Scientist: The target is UPF0235 protein A11Q_525 from Pseudobdellovibrionaceae, or possibly one domain of it: MKLKVLIQPNAKKSEAIGLHDGAVKIKIKAPPVDGAANEALIAFISKTLSIPKKNVTILHGHTGRNKLLEIDYDANVDDVIRLLCQDR

The starting binder is a nanobody, numbered sequentially along its chain: QVQLVESGGGLVQPGGSLRLSCAASGFTISTAVMGWYRQAPGKQRELVARFTPLGEITYADSVKGRFTISGDNAKNTVYLQMNSLKPEDTAVYYCNAAVPVPGRPSRRRLYWGQGTQVTVSS

Predicted structure:
């Protein structure tokens, strides 16, 4: 499935905090450096959905805050958002 | 076919207890991420409790210390023990499973039960 995300680096912990303009806003515990933030994003999705990191791919937005992910996970986007938002 | 059937909901007074059951068929619960979600009228569905095949357990802050998720592999059933119930716990409670896909075990498919109503009222 494909998921649009908007990342916010330099967070104290990684967490999904809801929808913003059709994308899931995700705070990332990583410096605002593209490689570090991308690795932390993949790790967060992988851990939260209990899938290998290789099943999470950044299709677009490697150098930007707006990213399109491909996730090897059989669910609709609303259910994935619920799983990602731990406290809501 | 994968099926999740919740039971154990009902009407209870504040401070009371209920135990919800989720009977699973079509997969083994020890391989899945199992969880309970709830949805109150006019609100979004929210996580209550979840456990992973590796034994990690997560609770919503609002239920910590009051609710306990557990599994019985022999009965292929997941439970939610709810103690010290409050009116704010009133909701439909849904069983949820992220199940490994046959032939692609690193991929998961998400399933929901039909839900069971819990009402906490005097």
């Amino acid at each position: 499935m494909k998921l649009k995300v908007l990342i916010q680096p330099n967070a104290k912990k990684s967490e999904a905090i809801g929808l913003h303009d059709g994308a899931v806003k995700i705070k990332i515990k990583a410096p605002p450096v593209d490689g570090a933030a991308n690795e932390a994003l993949i790790a967060f999705i992988s851990k939260t959905l209990s899938i290998p990191k290789k099943n999470v791919t950044i299709l677009h937005g490697h150098t930007g805050r707006n990213k399109l992910l491909e996730i090897d996970y059989d669910a609709n986007v609303d259910d994935v958002i619920r799983l990602l938002c731990q406290d809501r | 076919q994968v099926q999740l059937v919740e039971s154990g909901g009902g009407l209870v007074q504040p401070g009371g207890s209920l135990r919800l059951s989720c009977a699973a068929s079509g997969f083994t619960i020890s391989t899945a991420v199992m969880g309970w979600y709830r949805q109150a009228p006019g609100k979004q569905r929210e996580l209550v409790a979840r456990f992973t095949p590796l034994g990690e357990i997560t609770y919503a802050d609002s239920v910590k210390g009051r609710f306990t998720i557990s599994g019985d592999n022999a009965k292929n059933t997941v439970y939610l023990q709810m103690n010290s119930l409050k009116p704010e716990d009133t909701a439909v409670y849904y069983c949820n499973a992220a199940v490994p896909v046959p032939g692609r075990p690193s991929r998961r498919r998400l399933y929901w039960g039909q839900g069971t109503q819990v009402t906490v009222s005097s």

Where is the site?

Colleague: It spans the target's helical residues Lys47 to Leu49, Asp79, Arg82 and Leu83, and loop residues including Ser50 to Pro52, Asn55 and Asp72 to Ala75. All structures and outcomes here are predictions, not measurements.

Scientist: Taking the starting nanobody as the baseline, is its CDR3 mutant V101E, L110V better, worse or tied?

Colleague: Worse, as predicted, with no reliable pose. Binder Val101 has no steady contact, but Leu110 rests against target Ala75, Asp79 and Leu83. Valine may be too short there, though either mutation could be responsible.

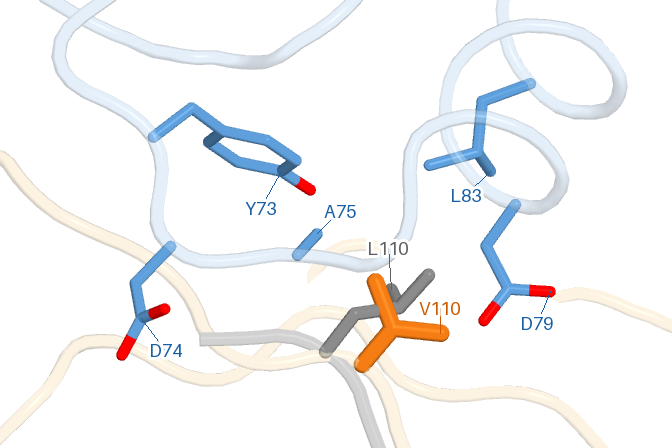
L110V near target Ala75, Asp79 and Leu83, with the old side chain gray, the new orange and target residues blue. Throughout, dashed lines are the polar contacts of just the one model drawn; the text follows the consensus of the predictions, so the two can differ.

Scientist: Do R104L and R108T, in CDR3, strengthen, weaken or preserve binding?

Colleague: They weaken it, by this estimate, and placement becomes uncertain. Binder Arg104 forms a salt bridge with target Asp72, while Arg108 hydrogen-bonds to the target's Ser50 backbone and lies against Ile51 and Tyr73. Neither replacement offers arginine's charge or reach.

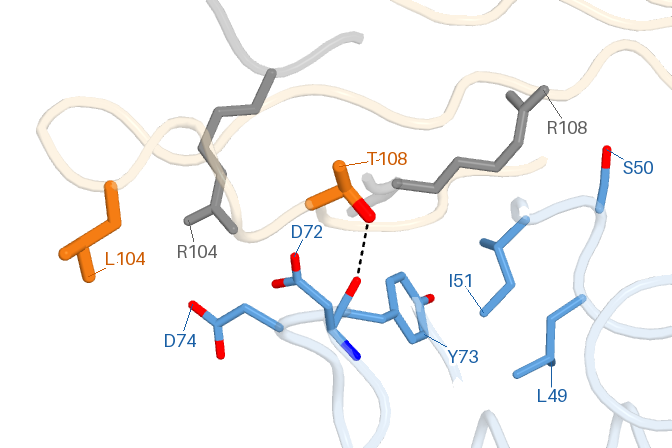
R108T and R104L with target Ser50, Ile51, Asp72 and Tyr73.

Scientist: Does V33N in CDR1, with L110R, tighten the hold?

Colleague: No, predicted binding gets weaker, without a dependable pose. Binder Val33 only grazes target Ser50. Arginine at 110 would bring charge against the target's nonpolar Ala75 and Leu83, plausibly the greater cost.

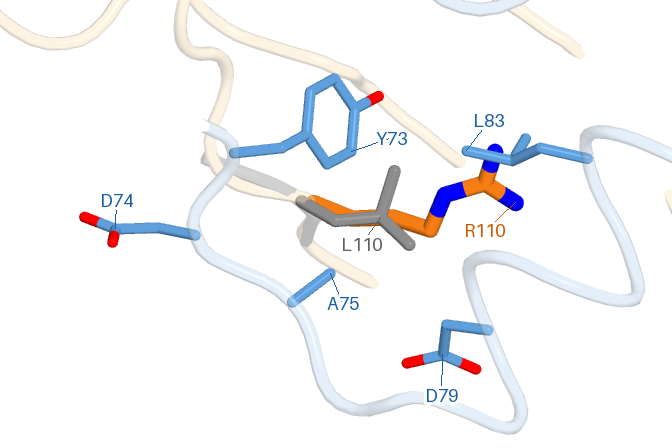
L110R overlaid on the earlier pose, near target Ala75, Asp79 and Leu83.

Scientist: Could R109K and L110I, in CDR3, boost affinity?

Colleague: No, they are expected to reduce it. Binder Arg109 pairs with target Asp74. Lysine keeps the charge and isoleucine stays hydrophobic, yet no convincing pose emerges, so the contacts offer no explanation.

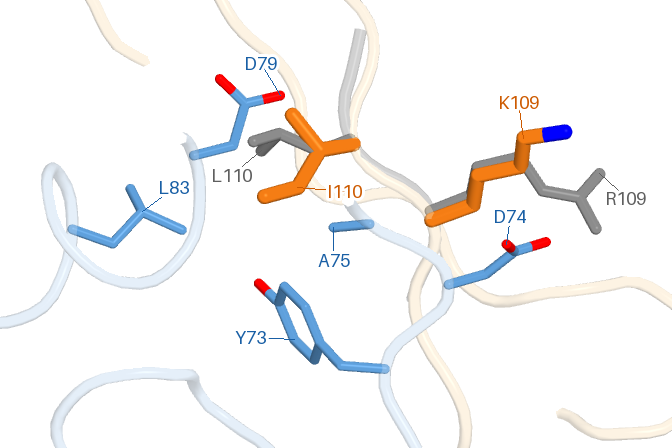
L110I and R109K with target Asp74, Ala75 and Leu83.

Scientist: Are R107S and L110I, in CDR3, positive, negative or null for affinity?

Colleague: Positive, the prediction says, making this the baseline. Binder Ser107 trades arginine's salt bridge for hydrogen bonds to target Asp72's side chain and backbone. Ile110 adds contact with target Tyr73 but loses leucine's backbone bond to Asp74, and binder Ser106 loses a hydrogen bond to target Asn55. Isoleucine is thus tolerable in this pairing.

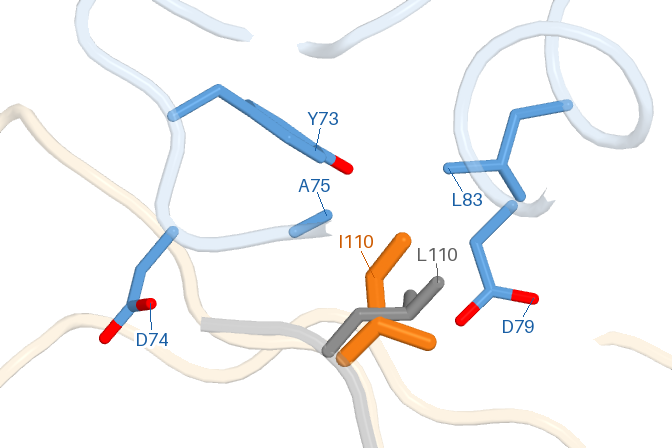
L110I with target Tyr73, Ala75, Asp79 and Leu83.

Scientist: Does the CDR3 mutant R104S, I110F retain, exceed or fall short of baseline binding?

Colleague: It falls far short in the prediction, with no trustworthy pose. Serine cannot keep the salt bridge to target Asp72, and phenylalanine may crowd the patch around target Ala75 and Leu83.

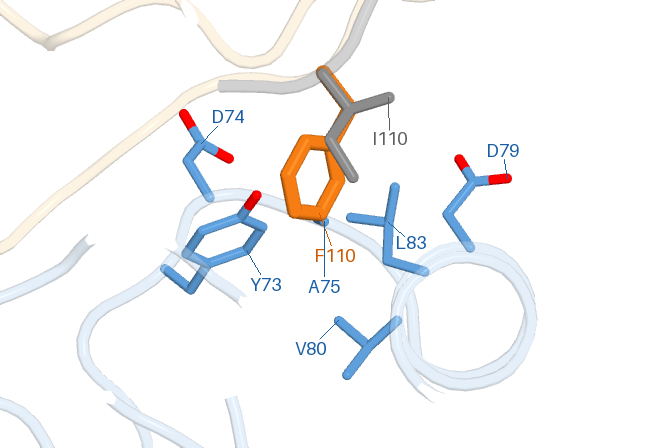
I110F overlaid on the earlier pose, near target Ala75, Val80 and Leu83.

Scientist: Better, worse or tied for S106G and I110L, in CDR3?

Colleague: Predicted better, so both carry forward. Binder Leu110 recovers its backbone bond with target Asp74. Ser106 touches target Pro52 and bonds to Asn55, whereas glycine only brushes them. Binder Pro105 now supplies a backbone bond to target Asn55, and binder Ala98 meets target Tyr73. Glycine's flexibility may help the loop settle.

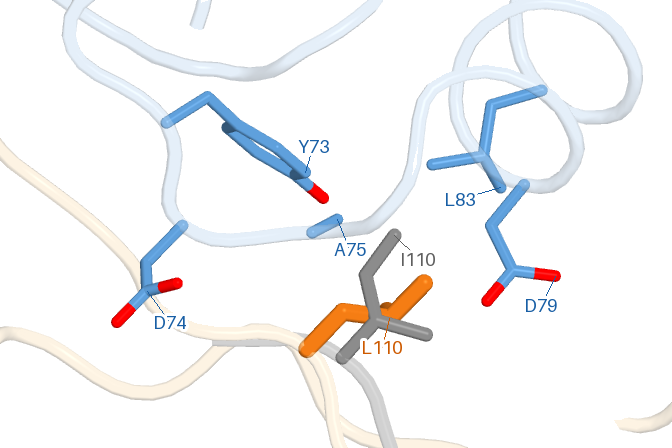
I110L with target Asp74, Ala75, Asp79 and Leu83.

Scientist: What is your estimate for V33L with R50N, in CDR2?

Colleague: Much weaker computed binding, with no clear placement. Binder Arg50 sits near target Arg88, so removing its charge might have eased repulsion. That contact doesn't explain the loss, nor does Val33's faint touch on target Ser50.

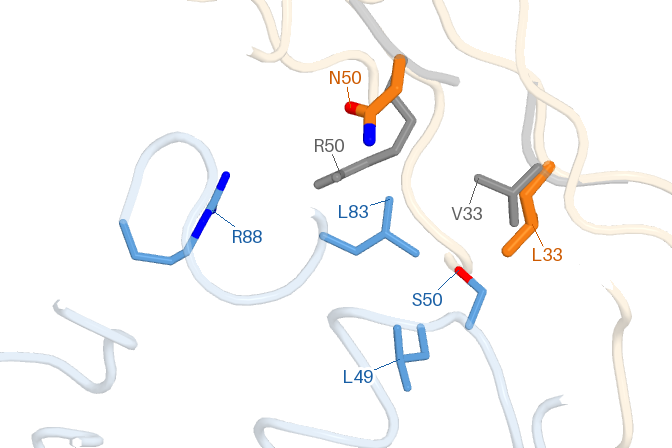
R50N and V33L overlaid on the earlier pose, near target Ser50 and Arg88.

Scientist: Do S107D and R108Y, in CDR3, strengthen the grip?

Colleague: No, modelled binding is far weaker and the pose unreliable. Aspartate would put a negative charge beside target Asp72, where serine makes a hydrogen bond. Tyrosine probably cannot copy arginine's bond to the target's Ser50 backbone.

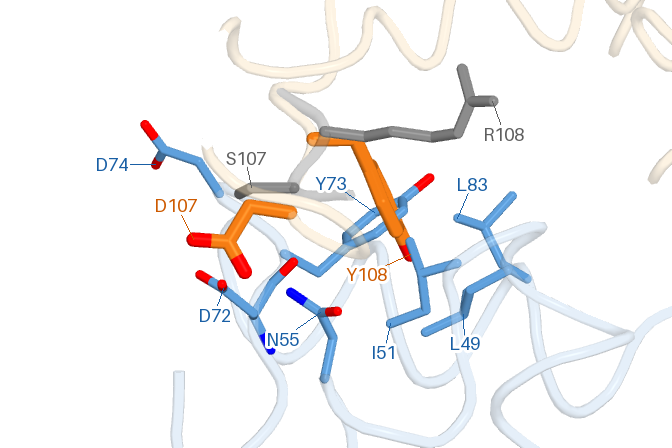
R108Y and S107D overlaid on the earlier pose, near target Ile51, Asp72 and Tyr73.

Scientist: Could L54Q in CDR2, with S107R, boost binding?

Colleague: No, predicted binding drops. Binder position 54 has no steady contact either way. Arg107 forms salt bridges with target Asp72 and Asp74 but lacks serine's bond to the Asp72 backbone. Added charge pairing evidently guarantees nothing.

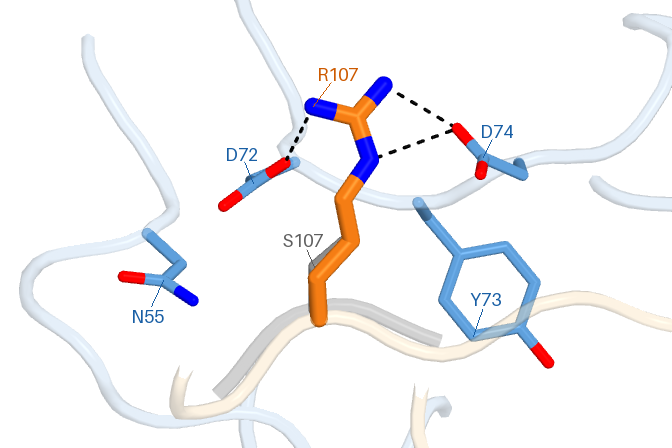
S107R with target Asp72 and Asp74.

Scientist: How do P105W and S107T, in CDR3, rate for affinity?

Colleague: Strongly negative, by prediction, and the pose is doubtful. Binder Pro105 bonds to target Asn55 through its backbone, which its ring may hold in shape. Threonine keeps serine's hydroxyl but adds a branch beside target Asp72. Either could disturb the loop.

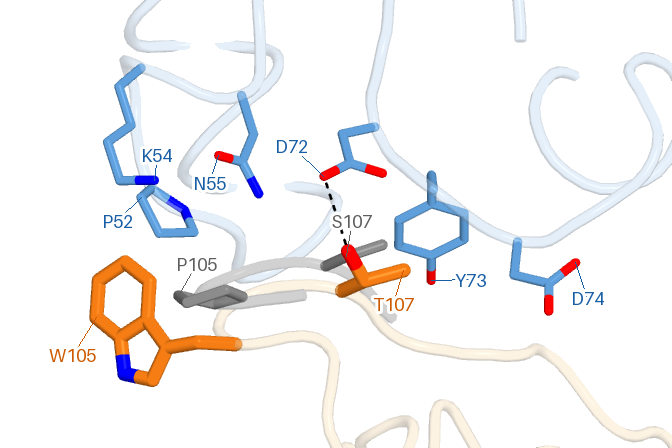
S107T and P105W with target Pro52, Asn55 and Asp72.

Scientist: Does the CDR3 mutant G106Y, R108N match the baseline?

Colleague: It is computed to fall far short, with no credible placement. Tyrosine adds bulk where glycine skims target Pro52 and Asn55. Asparagine is probably too short to span target Ser50, Ile51 and Tyr73 as arginine does.

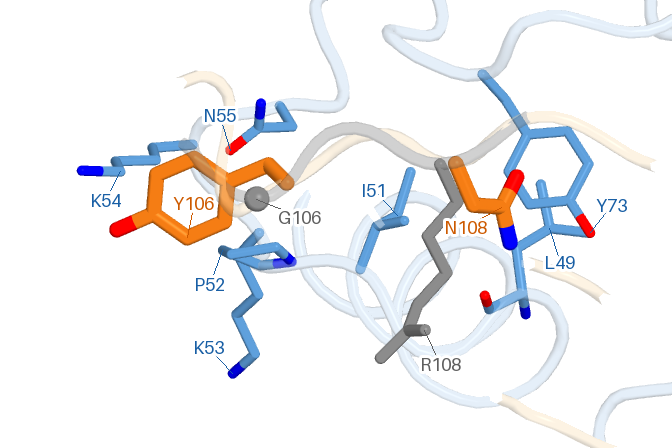
R108N and G106Y overlaid on the earlier pose, near target Ile51, Pro52, Asn55 and Tyr73.

Scientist: How would you tag Y59K in CDR2, with R109H?

Colleague: Predicted far worse. Binder position 59 has no steady contact before or after. His109 swaps the salt bridge with target Asp74 for hydrogen bonds. Binder Gly106 gains a bond to target Asn55, while binder Ala98 and Ser107 stop nestling against target Tyr73 and Asp72, respectively. The loop may be shifting unfavorably.

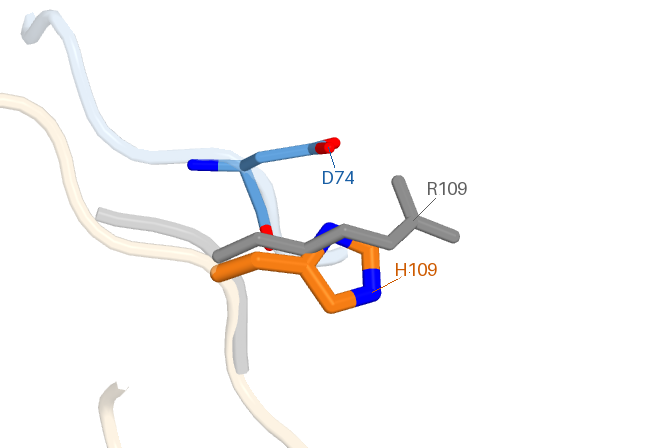
R109H with target Asp74.

Scientist: Do V33P and R109S strengthen, weaken or preserve binding?

Colleague: They roughly preserve it, by this estimate, so the baseline stays. Binder Ser109 hydrogen-bonds to target Asp74, and Pro33 sits more snugly on target Ser50. The binder's framework Arg45 exchanges a like-charge approach to target Arg82 for a backbone hydrogen bond. The salt bridge at 109 seems dispensable, at least in this combination.

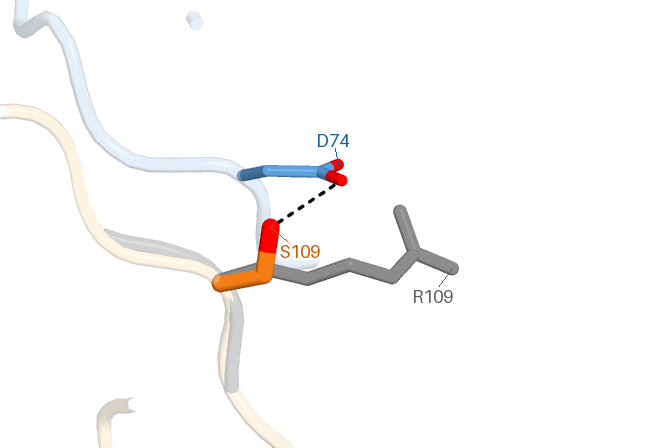
R109S with target Asp74.

Scientist: Do R50Y and Y59H, in CDR2, improve the hold?

Colleague: No, expected binding is much weaker, and the pose is unresolved. Binder Tyr59 has no steady contact, and removing the charge near target Arg88 again brings no gain. The contacts leave this unexplained.

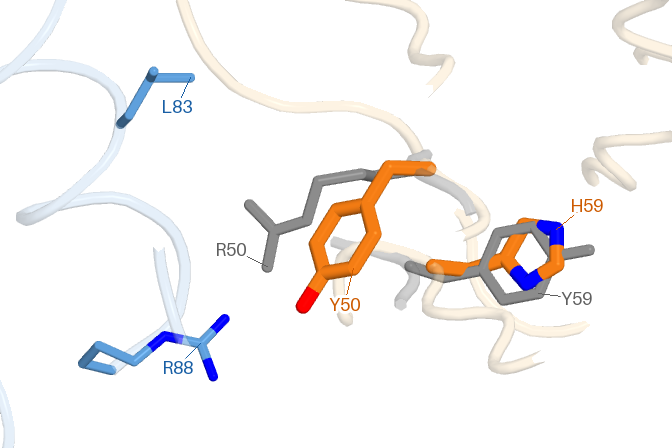
R50Y and Y59H overlaid on the earlier pose, near target Leu83 and Arg88.

Scientist: Could V33L with R108H raise affinity?

Colleague: No, predicted affinity falls sharply, without a reliable pose. Histidine lacks arginine's reach along target Ile51 and Tyr73 to the Ser50 backbone. But V33L appears in another large loss, so it may share the blame.

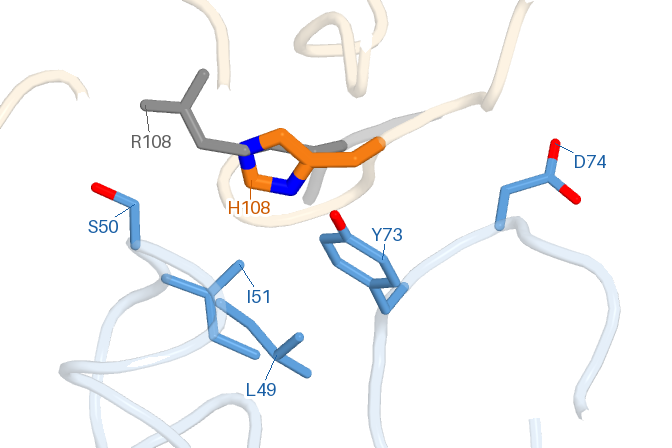
R108H with target Ser50, Ile51 and Tyr73.

Scientist: Positive, negative or null for R50S and Y59K, in CDR2?

Colleague: Heavily negative, as modelled, with placement uncertain. Binder Arg50 may do something useful despite nearby target Arg88, or Tyr59 may support the nanobody's fold. Neither is ever mutated alone, so both ideas remain guesses.

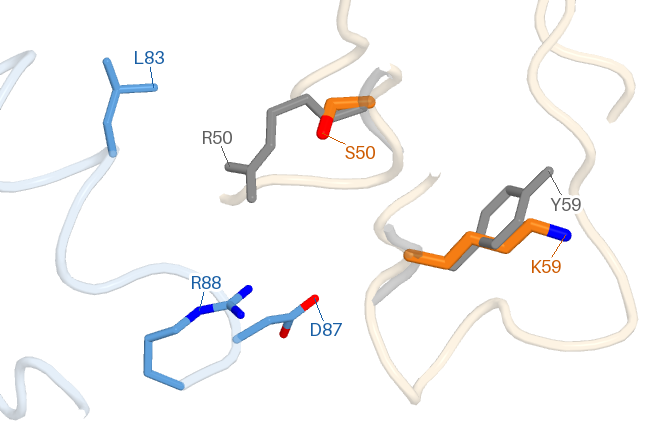
R50S and Y59K overlaid on the earlier pose, near target Asp87 and Arg88.

Scientist: How does P53N in CDR2, with A98G in CDR3, compare with the baseline?

Colleague: It exceeds it in predicted binding and becomes the baseline. Binder Asn53 brushes target Ser50, where proline has no steady contact, and Gly98 touches target Tyr73 more lightly than alanine. These faint contacts hardly explain the gain, though both mutations could free the backbone to adjust.

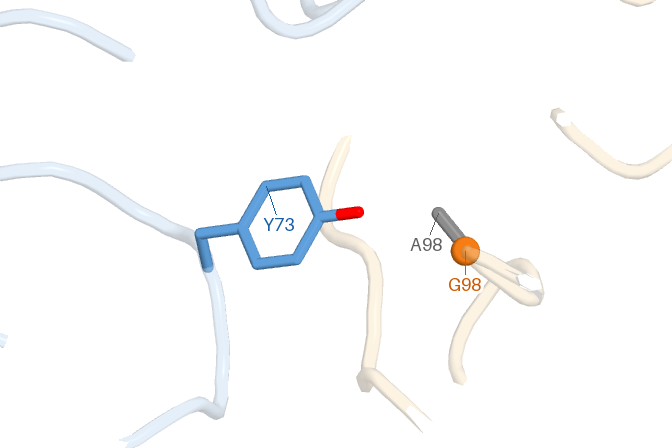
A98G with target Tyr73.

Scientist: Better, worse or tied for S107G and R108I, in CDR3?

Colleague: Far worse, by prediction, with no convincing pose. Glycine removes the side chain resting on target Asp72. Isoleucine could cover nonpolar surface at target Ile51, but its side chain cannot hydrogen-bond to target Ser50.

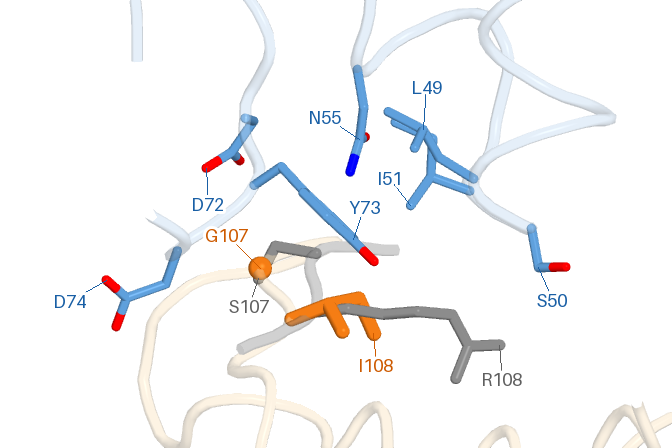
R108I and S107G with target Ser50, Ile51, Asp72 and Tyr73.

Scientist: Which design comes out best overall?

Colleague: The one carrying P53N, A98G, S106G and R107S, with leucine restored at 110. It is predicted to bind far better than the start, with a confidently modelled interface: QVQLVESGGGLVQPGGSLRLSCAASGFTISTAVMGWYRQAPGKQRELVARFTNLGEITYADSVKGRFTISGDNAKNTVYLQMNSLKPEDTAVYYCNAGVPVPGRPGSRRLYWGQGTQVTVSS

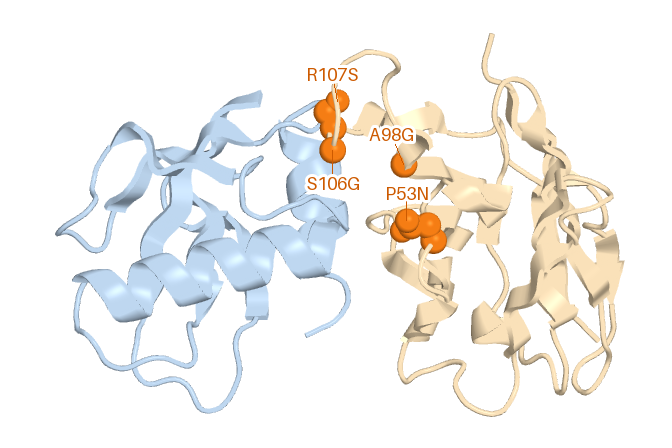
The final complex, target pale blue and binder pale orange, with side chains that differ from the start as orange spheres.

Scientist: What does this target want from a binder?

Colleague: The predictions favor a CDR3 lying along the target's Asp72 to Ala75 stretch, with binder Arg108 and Leu110 making backbone bonds to target Asp74. Position 108 favors arginine, reaching target Ser50, Ile51 and Tyr73. Position 110 favors a medium-sized hydrophobe, leucine or sometimes isoleucine, against target Ala75, Asp79 and Leu83.

They also favor keeping binder Arg104 for target Asp72, Pro105 for target Asn55, and small residues at 98, 106 and 107. Binder position 109 pairs with target Asp74 through arginine or possibly serine. Outside CDR3, binder Arg50 bonds to the target's Thr48 backbone, while framework Tyr37, Arg45, Leu47 and Trp112 cover target Asp79, Arg82 and Gln86.

Since the mutations come in pairs, individual blame is tentative. Still, the predictions argue against replacing binder Arg50 or Arg108, adding bulk at 105 or 106, putting an acid at 107, or placing a charge or aromatic ring at 110.